User: What surface of this Vibrio N-acetyltransferase does the binder cover?

Target: MEYIQNYVPSKVAHWSKGYGTFIVALKSKPSQKIGYAGVELVPDSSFSDIRYALLPQYQGKGYAFEASKAVLNFTLESGFVSEVYGVAVIENLASEKLLRKLGMQESAERLYDSDDLVTLSAQTRI

Starting binder: GLSAAEIAARAIALHGGRLERIGAYVVVPNGIAILYVDDDPDDPFDDGYGTRPFDPYDEREPRALIDAADRAEEEERQ

Co-folded model of the target and the binder:
């Protein structure tokens, strides 16, 4: 409960870095919000990772991929982040497939203190 | 520092003012950014539930953000 009470303010505050979390809504019906997608800095690190979650009724339809593609391009083009990571639980094959479809490649970096994770990343070409 | 709205406006400017080419818009009412996607994606890919050790059935995070954005938009219209 304490985590969720601070959740919205923390997403708003992250935008001070020039990138952050978006609410995802349908273009043809802007009042219909379906979840979130964004990139955020992992606390106490130099790593930023892409994050998304959709309400159950909107899952499995390609919305997360479309949103994540837009977020990845936005973040890398911003100039504030040169590399965006993607981390998924290894059993979540759909999320790993999405990250690979975004063009991310495997990374040996560890962003979280959890086993059974797959880590990928994408970089700004410089 | 800059407010959240100012930072989002700067990010929009870096991308030529809008994200329409990739099917997205950025709107920042009260510091909450909104990304618009097509409701008929070109590839109805079976995408995942979340990218971290995230409980895919825990609606609290997306629900909290959605509720905050809905409230902000309603207040702006008044």
């Amino acid at each position: 409960m304490e985590y969720i009470q601070n959740y919205v303010p923390s997403k708003v505050a992250h935008w001070s870095k020039g990138y952050g979390t978006f609410i995802v809504a349908l273009k043809s019906k802007p009042s219909q919000k379906i979840g979130y997608a964004g990139v955020e800095l992992v606390p106490d690190s130099s790593f930023s990772d892409i994050r998304y979650a959709l309400l159950p009724q909107y899952q499995g339809k390609g919305y997360a991929f479309e949103a994540s593609k837009a977020v990845l391009n936005f973040t890398l083009e911003s100039g504030f982040v040169s590399e965006v990571y993607g981390v998924a639980v290894i059993e979540n094959l759909a999320s790993e497939k999405l990250l690979r479809k975004l063009g991310m490649q495997e990374s040996a970096e560890r962003l979280y203190d959890s086993d059974d994770l797959v880590t990928l990343s994408a970089q700004t070409r410089i | 520092g800059l407010s959240a709205a100012e930072i989002a406006a700067r990010a929009i400017a870096l991308h030529g003012g809008r994200l329409e080419r990739i099917g997205a818009y950025v709107v920042v009412p009260n510091g909450i950014a909104i990304l618009y996607v097509d409701d008929d994606p070109d590839d109805p890919f079976d995408d995942g539930y979340g990218t971290r050790p995230f409980d895919p059935y825990d609606e609290r995070e997306p629900r909290a953000l959605i509720d905050a954005a809905d409230r902000a938009e309603e207040e702006e219209r008044q």

Model: It covers an exposed strand edge at the target's Ile23 and Ala25, the neighboring helices, and a pocket around Gly60 to Phe65. The structures are modeled, so every effect on binding is a prediction rather than a measurement. Throughout, mutations are in the binder, and the residues they contact are the target's.

User: The first trial is G31I+Y36V+A64W. Gly31 grazes Val12 and Trp15, Tyr36 rests on Ala25, Lys27 and Pro30, and Ala64 meets Ile4. Is this a better binder?

Model: No, it is predicted to be poorer, so the start remains the running best. Trp64 adds Tyr3 and Tyr7, but Val36 keeps only Lys27, perhaps too short to replace the ring.

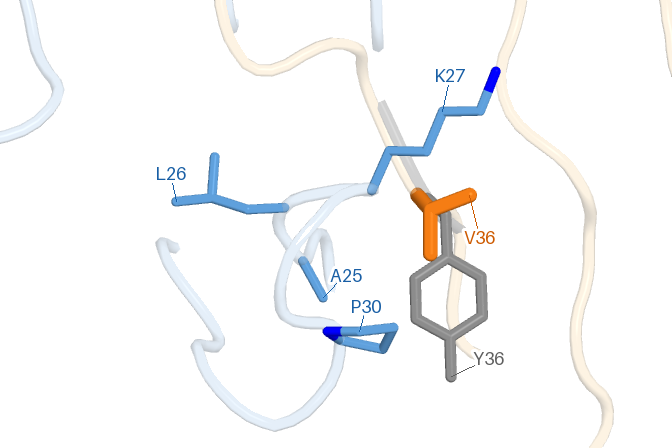
Y36V near target Ala25, Lys27 and Pro30, with the old side chain gray, the new orange and target residues blue. In every panel, a dashed line is a polar contact in that particular model; the discussion ignores those that don't recur across predictions.

User: Does D47W+G50A+F54V sacrifice strength? Asp47 hydrogen-bonds to the pocket's backbone, Gly50 to Asn92 and Ser95, and Phe54 touches Ala53.

Model: No, predicted strength is preserved, and the start stays. Trp47 loses those bonds and Val54 disengages, but the binder's Asp46 now bonds to Gly62, possibly compensating.

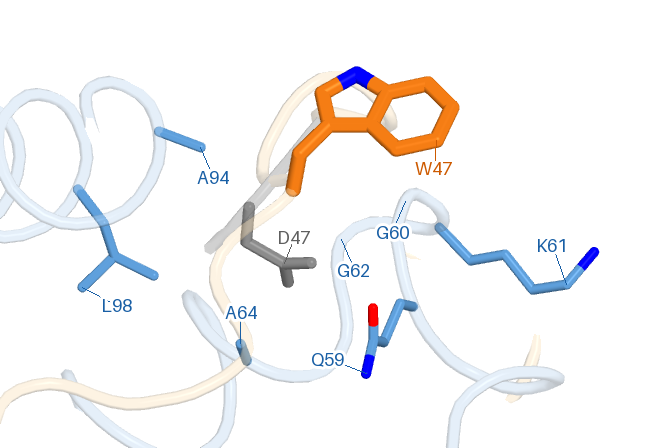
D47W near target Gly60, Gly62 and Ala94.

User: Should Y25R+G50Y+T51D keep, gain or lose binding? Tyr25 has no lasting contact, Gly50 bonds as before, and Thr51 meets Ile50 and Tyr52.

Model: A large gain is predicted, making this the running best. Tyr50 lies against Tyr52, Asp51 hydrogen-bonds to Asn92, and Arg25 stays off the interface. The loop may fit better, though no mutation is isolated.

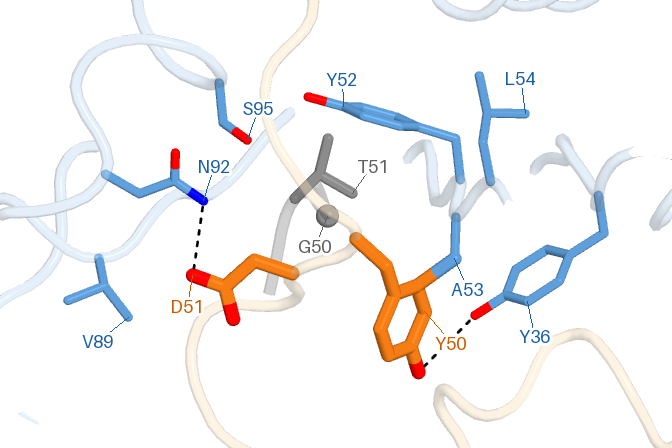
G50Y+T51D near target Tyr52 and Asn92.

User: Is R52E+F54L+E59D better? Arg52 sits by the like-charged Arg51, Phe54 by Tyr112, and Glu59 by Tyr3 and Tyr7.

Model: No, they are on par in the predictions, so nothing carries forward. Glu52 and Leu54 form backbone bonds with Tyr52 while Asp59 detaches, apparently an even trade.

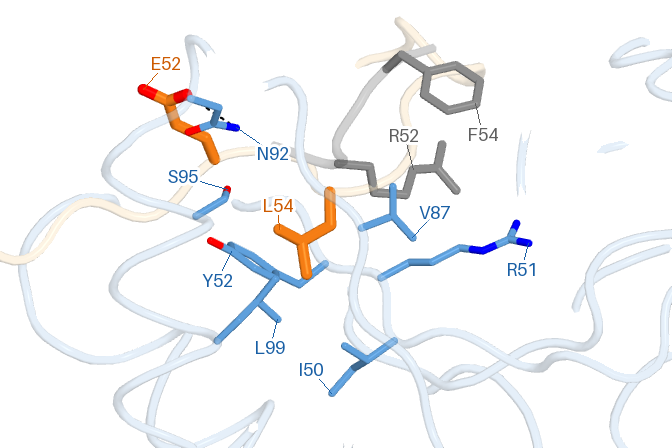
R52E+F54L near target Arg51, Tyr52 and Ser95, with the old binder overlaid on the new pose.

User: Does I7V+P53S+E59M cost strength? Ile7 touches Val12, Ala13 and Trp15, Pro53 touches Tyr112 and Leu117, and Glu59 is as before.

Model: No, modeled strength holds, and the running best stands. Val7 drops Ala13 and Met59 disengages, but Ser53 bonds to the backbone of Ile50 and Tyr52, perhaps offsetting that.

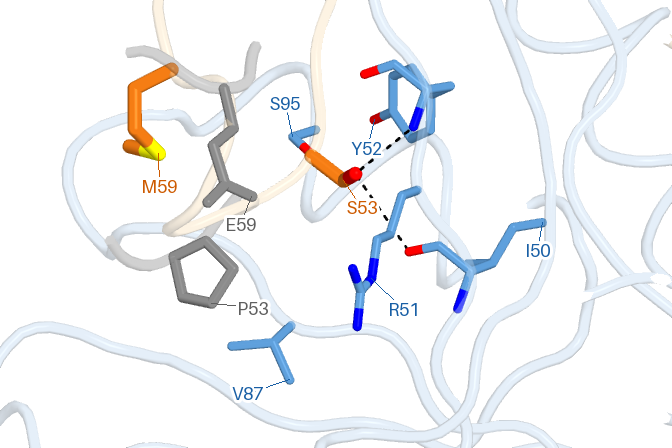
P53S+E59M, with target Ile50 and Tyr52 drawn and the old binder overlaid on the new pose.

User: What about Y50D+D51T+Y57F? Tyr50 meets Tyr52, Asp51 bonds to Asn92, and Tyr57 brushes Tyr3.

Model: It is likely to keep binding, without displacing the running best. All three positions end up with little or no contact, so those particular interactions appear dispensable.

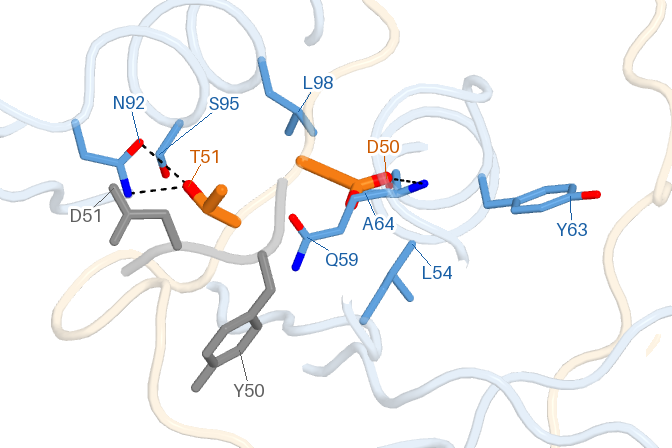
Y50D+D51T near target Leu54, Asn92 and Ser95, with the old binder overlaid on the new pose.

User: Is D39S+D43N+Y50G+F54Y an improvement? Asp39 bonds to Ser28 and Tyr63, Asp43 pairs with Lys101, and Tyr50 and Phe54 meet Tyr52 and Tyr112.

Model: No, it is predicted to be level and is set aside. The first three positions loosen, while Tyr54 spreads across Val87 to Val89, Tyr112 and Leu117, which may balance them.

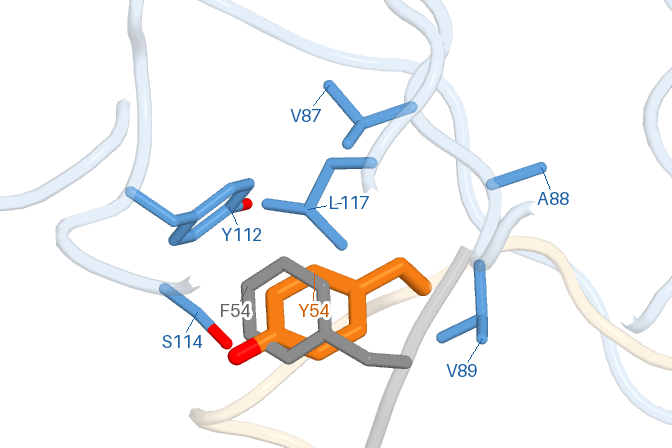
F54Y near target Val87, Tyr112 and Leu117, with the old binder overlaid on the new pose.

User: Does R18I+L19I+A33Q+P41F sacrifice strength? Arg18 and Leu19 cover Phe74, Ala33 meets Trp15 and Phe22, and Pro41 meets Gly62 and Tyr63.

Model: Yes, predicted strength falls, so it is dropped. Ile18 loses a hydrogen bond to Phe74, Ile19 loses Phe22, and Phe41 loses Tyr63. Gln33 keeps its contacts, but a polar amide may suit those aromatic neighbors poorly.

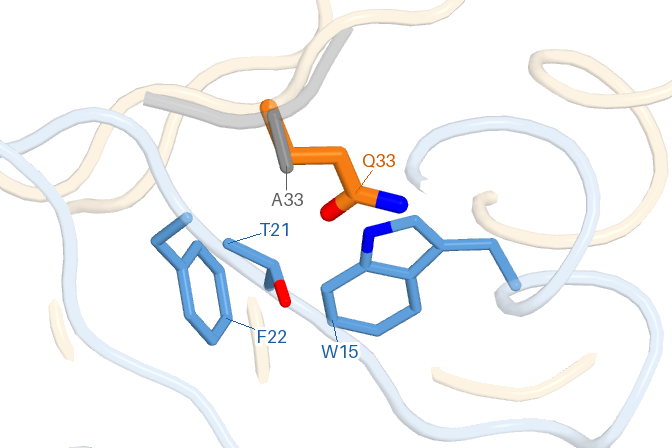
A33Q beside target Trp15 and Phe22.

User: How should A11L+A33L+D43E+D47N fare? Ala11 makes no lasting contact, Ala33 and Asp43 are as before, and Asp47 bonds to Ala64.

Model: It is likely to gain binding and becomes the running best. Leu11 reaches Trp15 and Gly18, Leu33 lies against Trp15 and Phe22, and Glu43 retains Lys101. Asn47 bonds to Asn92 and Ser95, while the binder's Asp46 occupies the pocket. Added hydrophobic burial and the rearranged loop could both contribute.

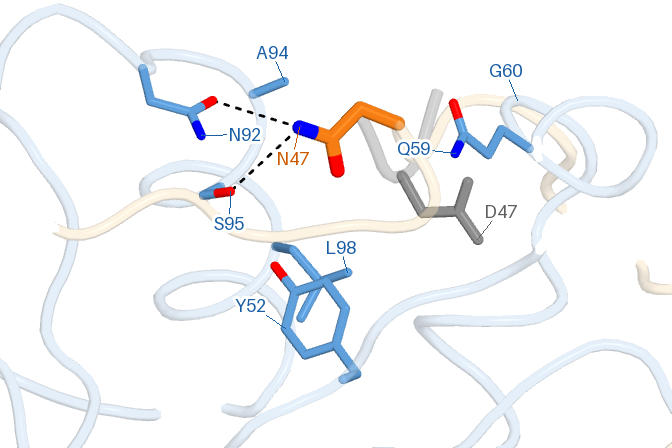
D47N near target Asn92, Ala94 and Ser95.

User: Is R18I+P44D+L65I+D70Y better? Arg18 pairs with Glu77 and Asp70 with Lys33, Pro44 touches Lys61, and Leu65 nestles among Tyr7, Val8, Lys11, Ile23 and Tyr36.

Model: No, it is a poorer binder in the models and is discarded. Both salt bridges go, Asp44 detaches and Ile65 loses Val8. Tyr70's new bonds to the backbone of Ser31 and Lys33 seemingly cannot compensate.

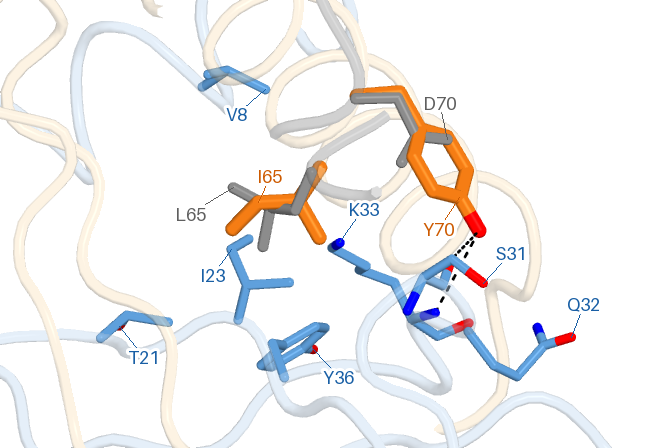
L65I+D70Y near target Val8, Ser31 and Lys33.

User: Does L33M+F54W+L65R weaken it? Leu33 meets Trp15 and Phe22, Phe54 meets Tyr112, and Leu65 fills the same niche.

Model: Yes, predicted strength drops, and the running best stays. Met33 keeps its contacts, but Trp54 leaves Tyr112. Arg65 bonds to Tyr7 yet loses Val8 and Ile23, and Lys11 probably repels it.

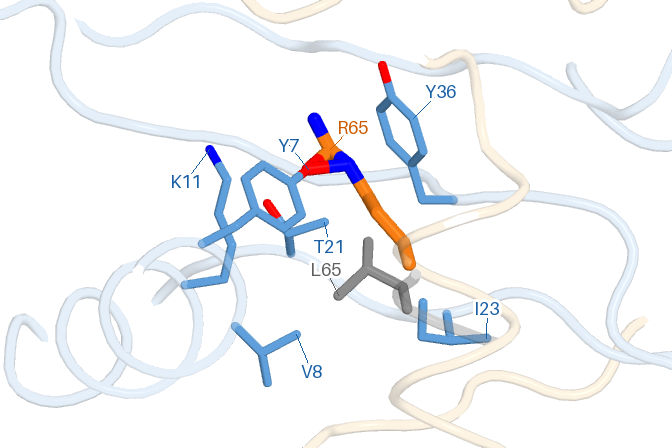
L65R among target Tyr7, Val8, Lys11 and Ile23.

User: What is expected of R18E+R52L+P62L? Arg18 pairs with Glu77, Arg52 with Asp49, and Pro62 touches Tyr36 and Leu55.

Model: It is likely to keep binding, leaving the running best unchanged. Both salt bridges disappear, but Leu52 meets Val87 and Leu62 adds Gly35, Ala53 and Leu54, so nonpolar contact may substitute.

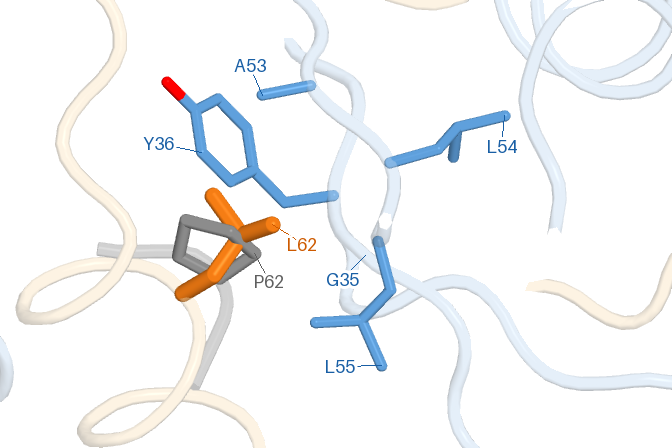
P62L near target Tyr36, Ala53 and Leu55.

User: Does I7V+L35F+P44L+G48F bind better? Ile7 touches Trp15 and Ser16, Leu35 sits among Phe22, Ala67 and Ala70, Pro44 meets Lys61, and Gly48 bonds to Leu54's backbone.

Model: No, it is predicted to be far poorer and is dropped. Val7 and Leu44 loosen, and Phe48 loses the backbone bond, perhaps because that spot needs glycine's flexibility. Phe35 keeps its partners, so contacts reveal no penalty there.

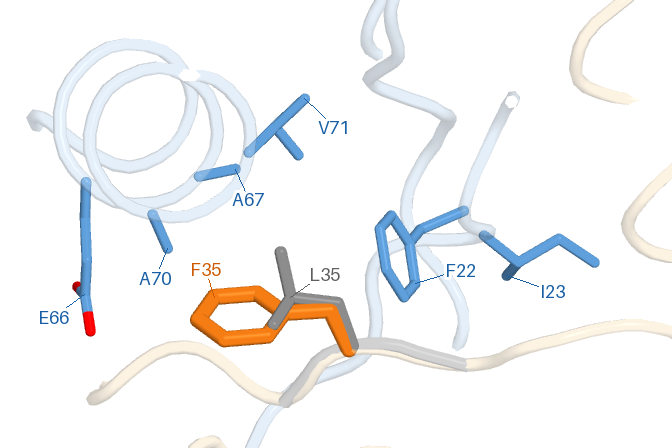
L35F among target Phe22, Ala67 and Ala70.

User: Does I32F+D39N+Y50I+D70Y sacrifice strength? Ile32 touches Ile23, Asp39 bonds to Ser28 and Tyr63, Tyr50 to Tyr52's backbone, and Asp70 pairs with Lys33.

Model: Yes, the predicted loss is large, so it is set aside. Phe32 adds Val8 and Val12, but those polar interactions go, and Ile50 shifts to Val87. Positions 39 and 50 tolerated change earlier, so the combination may matter.

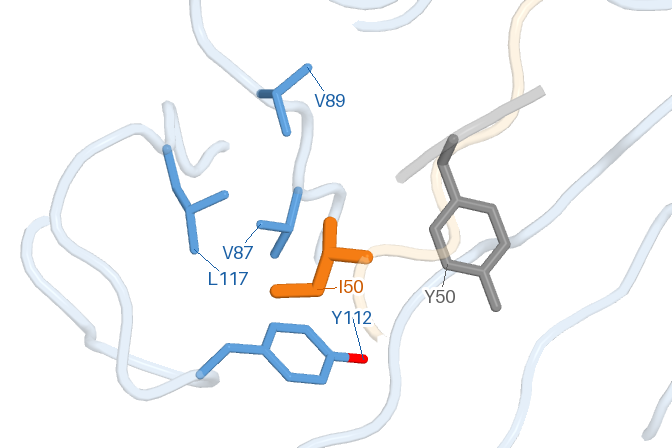
Y50I near target Val87, with the old binder overlaid on the new pose.

User: Should D38V+D46N+L65Y keep, gain or lose binding? Asp38 pairs with Lys27, Asp46 bonds to the backbone from Gly62 to Phe65, and Leu65 is as before.

Model: It is likely to lose a great deal and is discarded. Val38 forfeits the salt bridge, Tyr65 trades Tyr7 for Thr21, and Asn46 retains only a backbone bond to Gly60. The pocket's backbone NH groups probably prefer a carboxylate to a neutral amide.

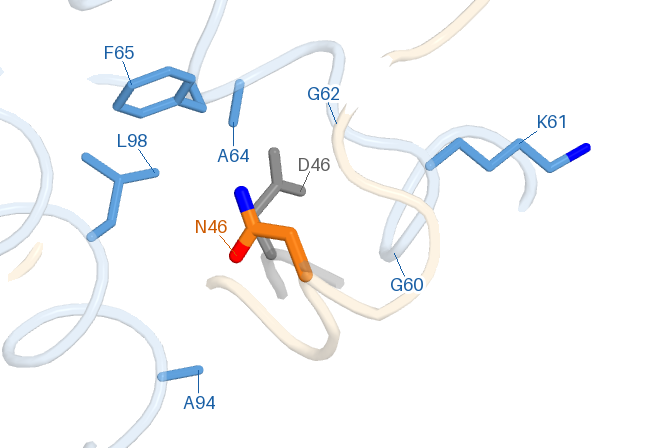
D46N near target Gly60, Gly62 and Phe65.

User: Is A24F+D46K+R52Y+R60E better? Ala24 touches Phe22, Asp46 fills the pocket, Arg52 pairs with Asp49, and Arg60 meets Ile4.

Model: No, it is predicted to be far poorer. Phe24 and Glu60 keep their partners, Tyr52 moves to Gln59, and Lys46 leaves the target altogether, again suggesting that the pocket favors negative charge.

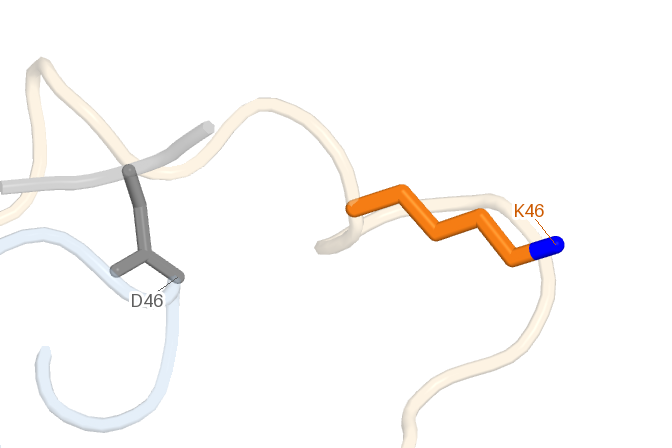
D46K, with the old binder overlaid on the new pose and no target residue close enough to draw.

User: Which design is best overall?

Model: The one combining Y25R+G50Y+T51D with A11L+A33L+D43E+D47N, which is predicted to bind far better than the start, with a confidently modeled interface.

Final binder: GLSAAEIAARLIALHGGRLERIGARVVVPNGILILYVDDDPDEPFDNGYYDRPFDPYDEREPRALIDAADRAEEEERQ

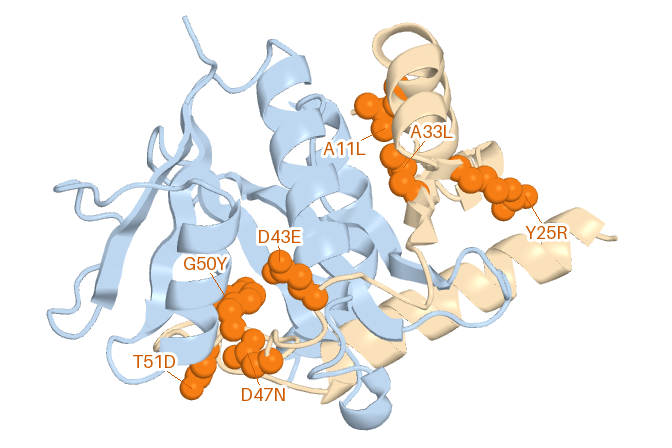
The final complex, with the target pale blue, the binder pale orange and changed side chains as orange spheres.

User: What does this target want from a binder?

Model: Mutations came in groups, so individual preferences are inferred. The predictions favor a strand, binder residues 33 to 37, paired with the target's backbone at Ile23, Ala25 and Lys27. Around it they favor leucines at binder positions 11, 19, 33, 35 and 65, covering the target's Trp15, Phe22, Phe74 and Val8, with a ring at 36.

They also favor the binder's Asp46 in the backbone pocket, a flexible Gly48, and acids at 38 and 70 facing target Lys27 and Lys33. Binder positions 50 to 54 appear more forgiving. The models argue against neutral or positive replacements for Asp46, bulk at 48, and β-branched, aromatic or positive side chains at 65.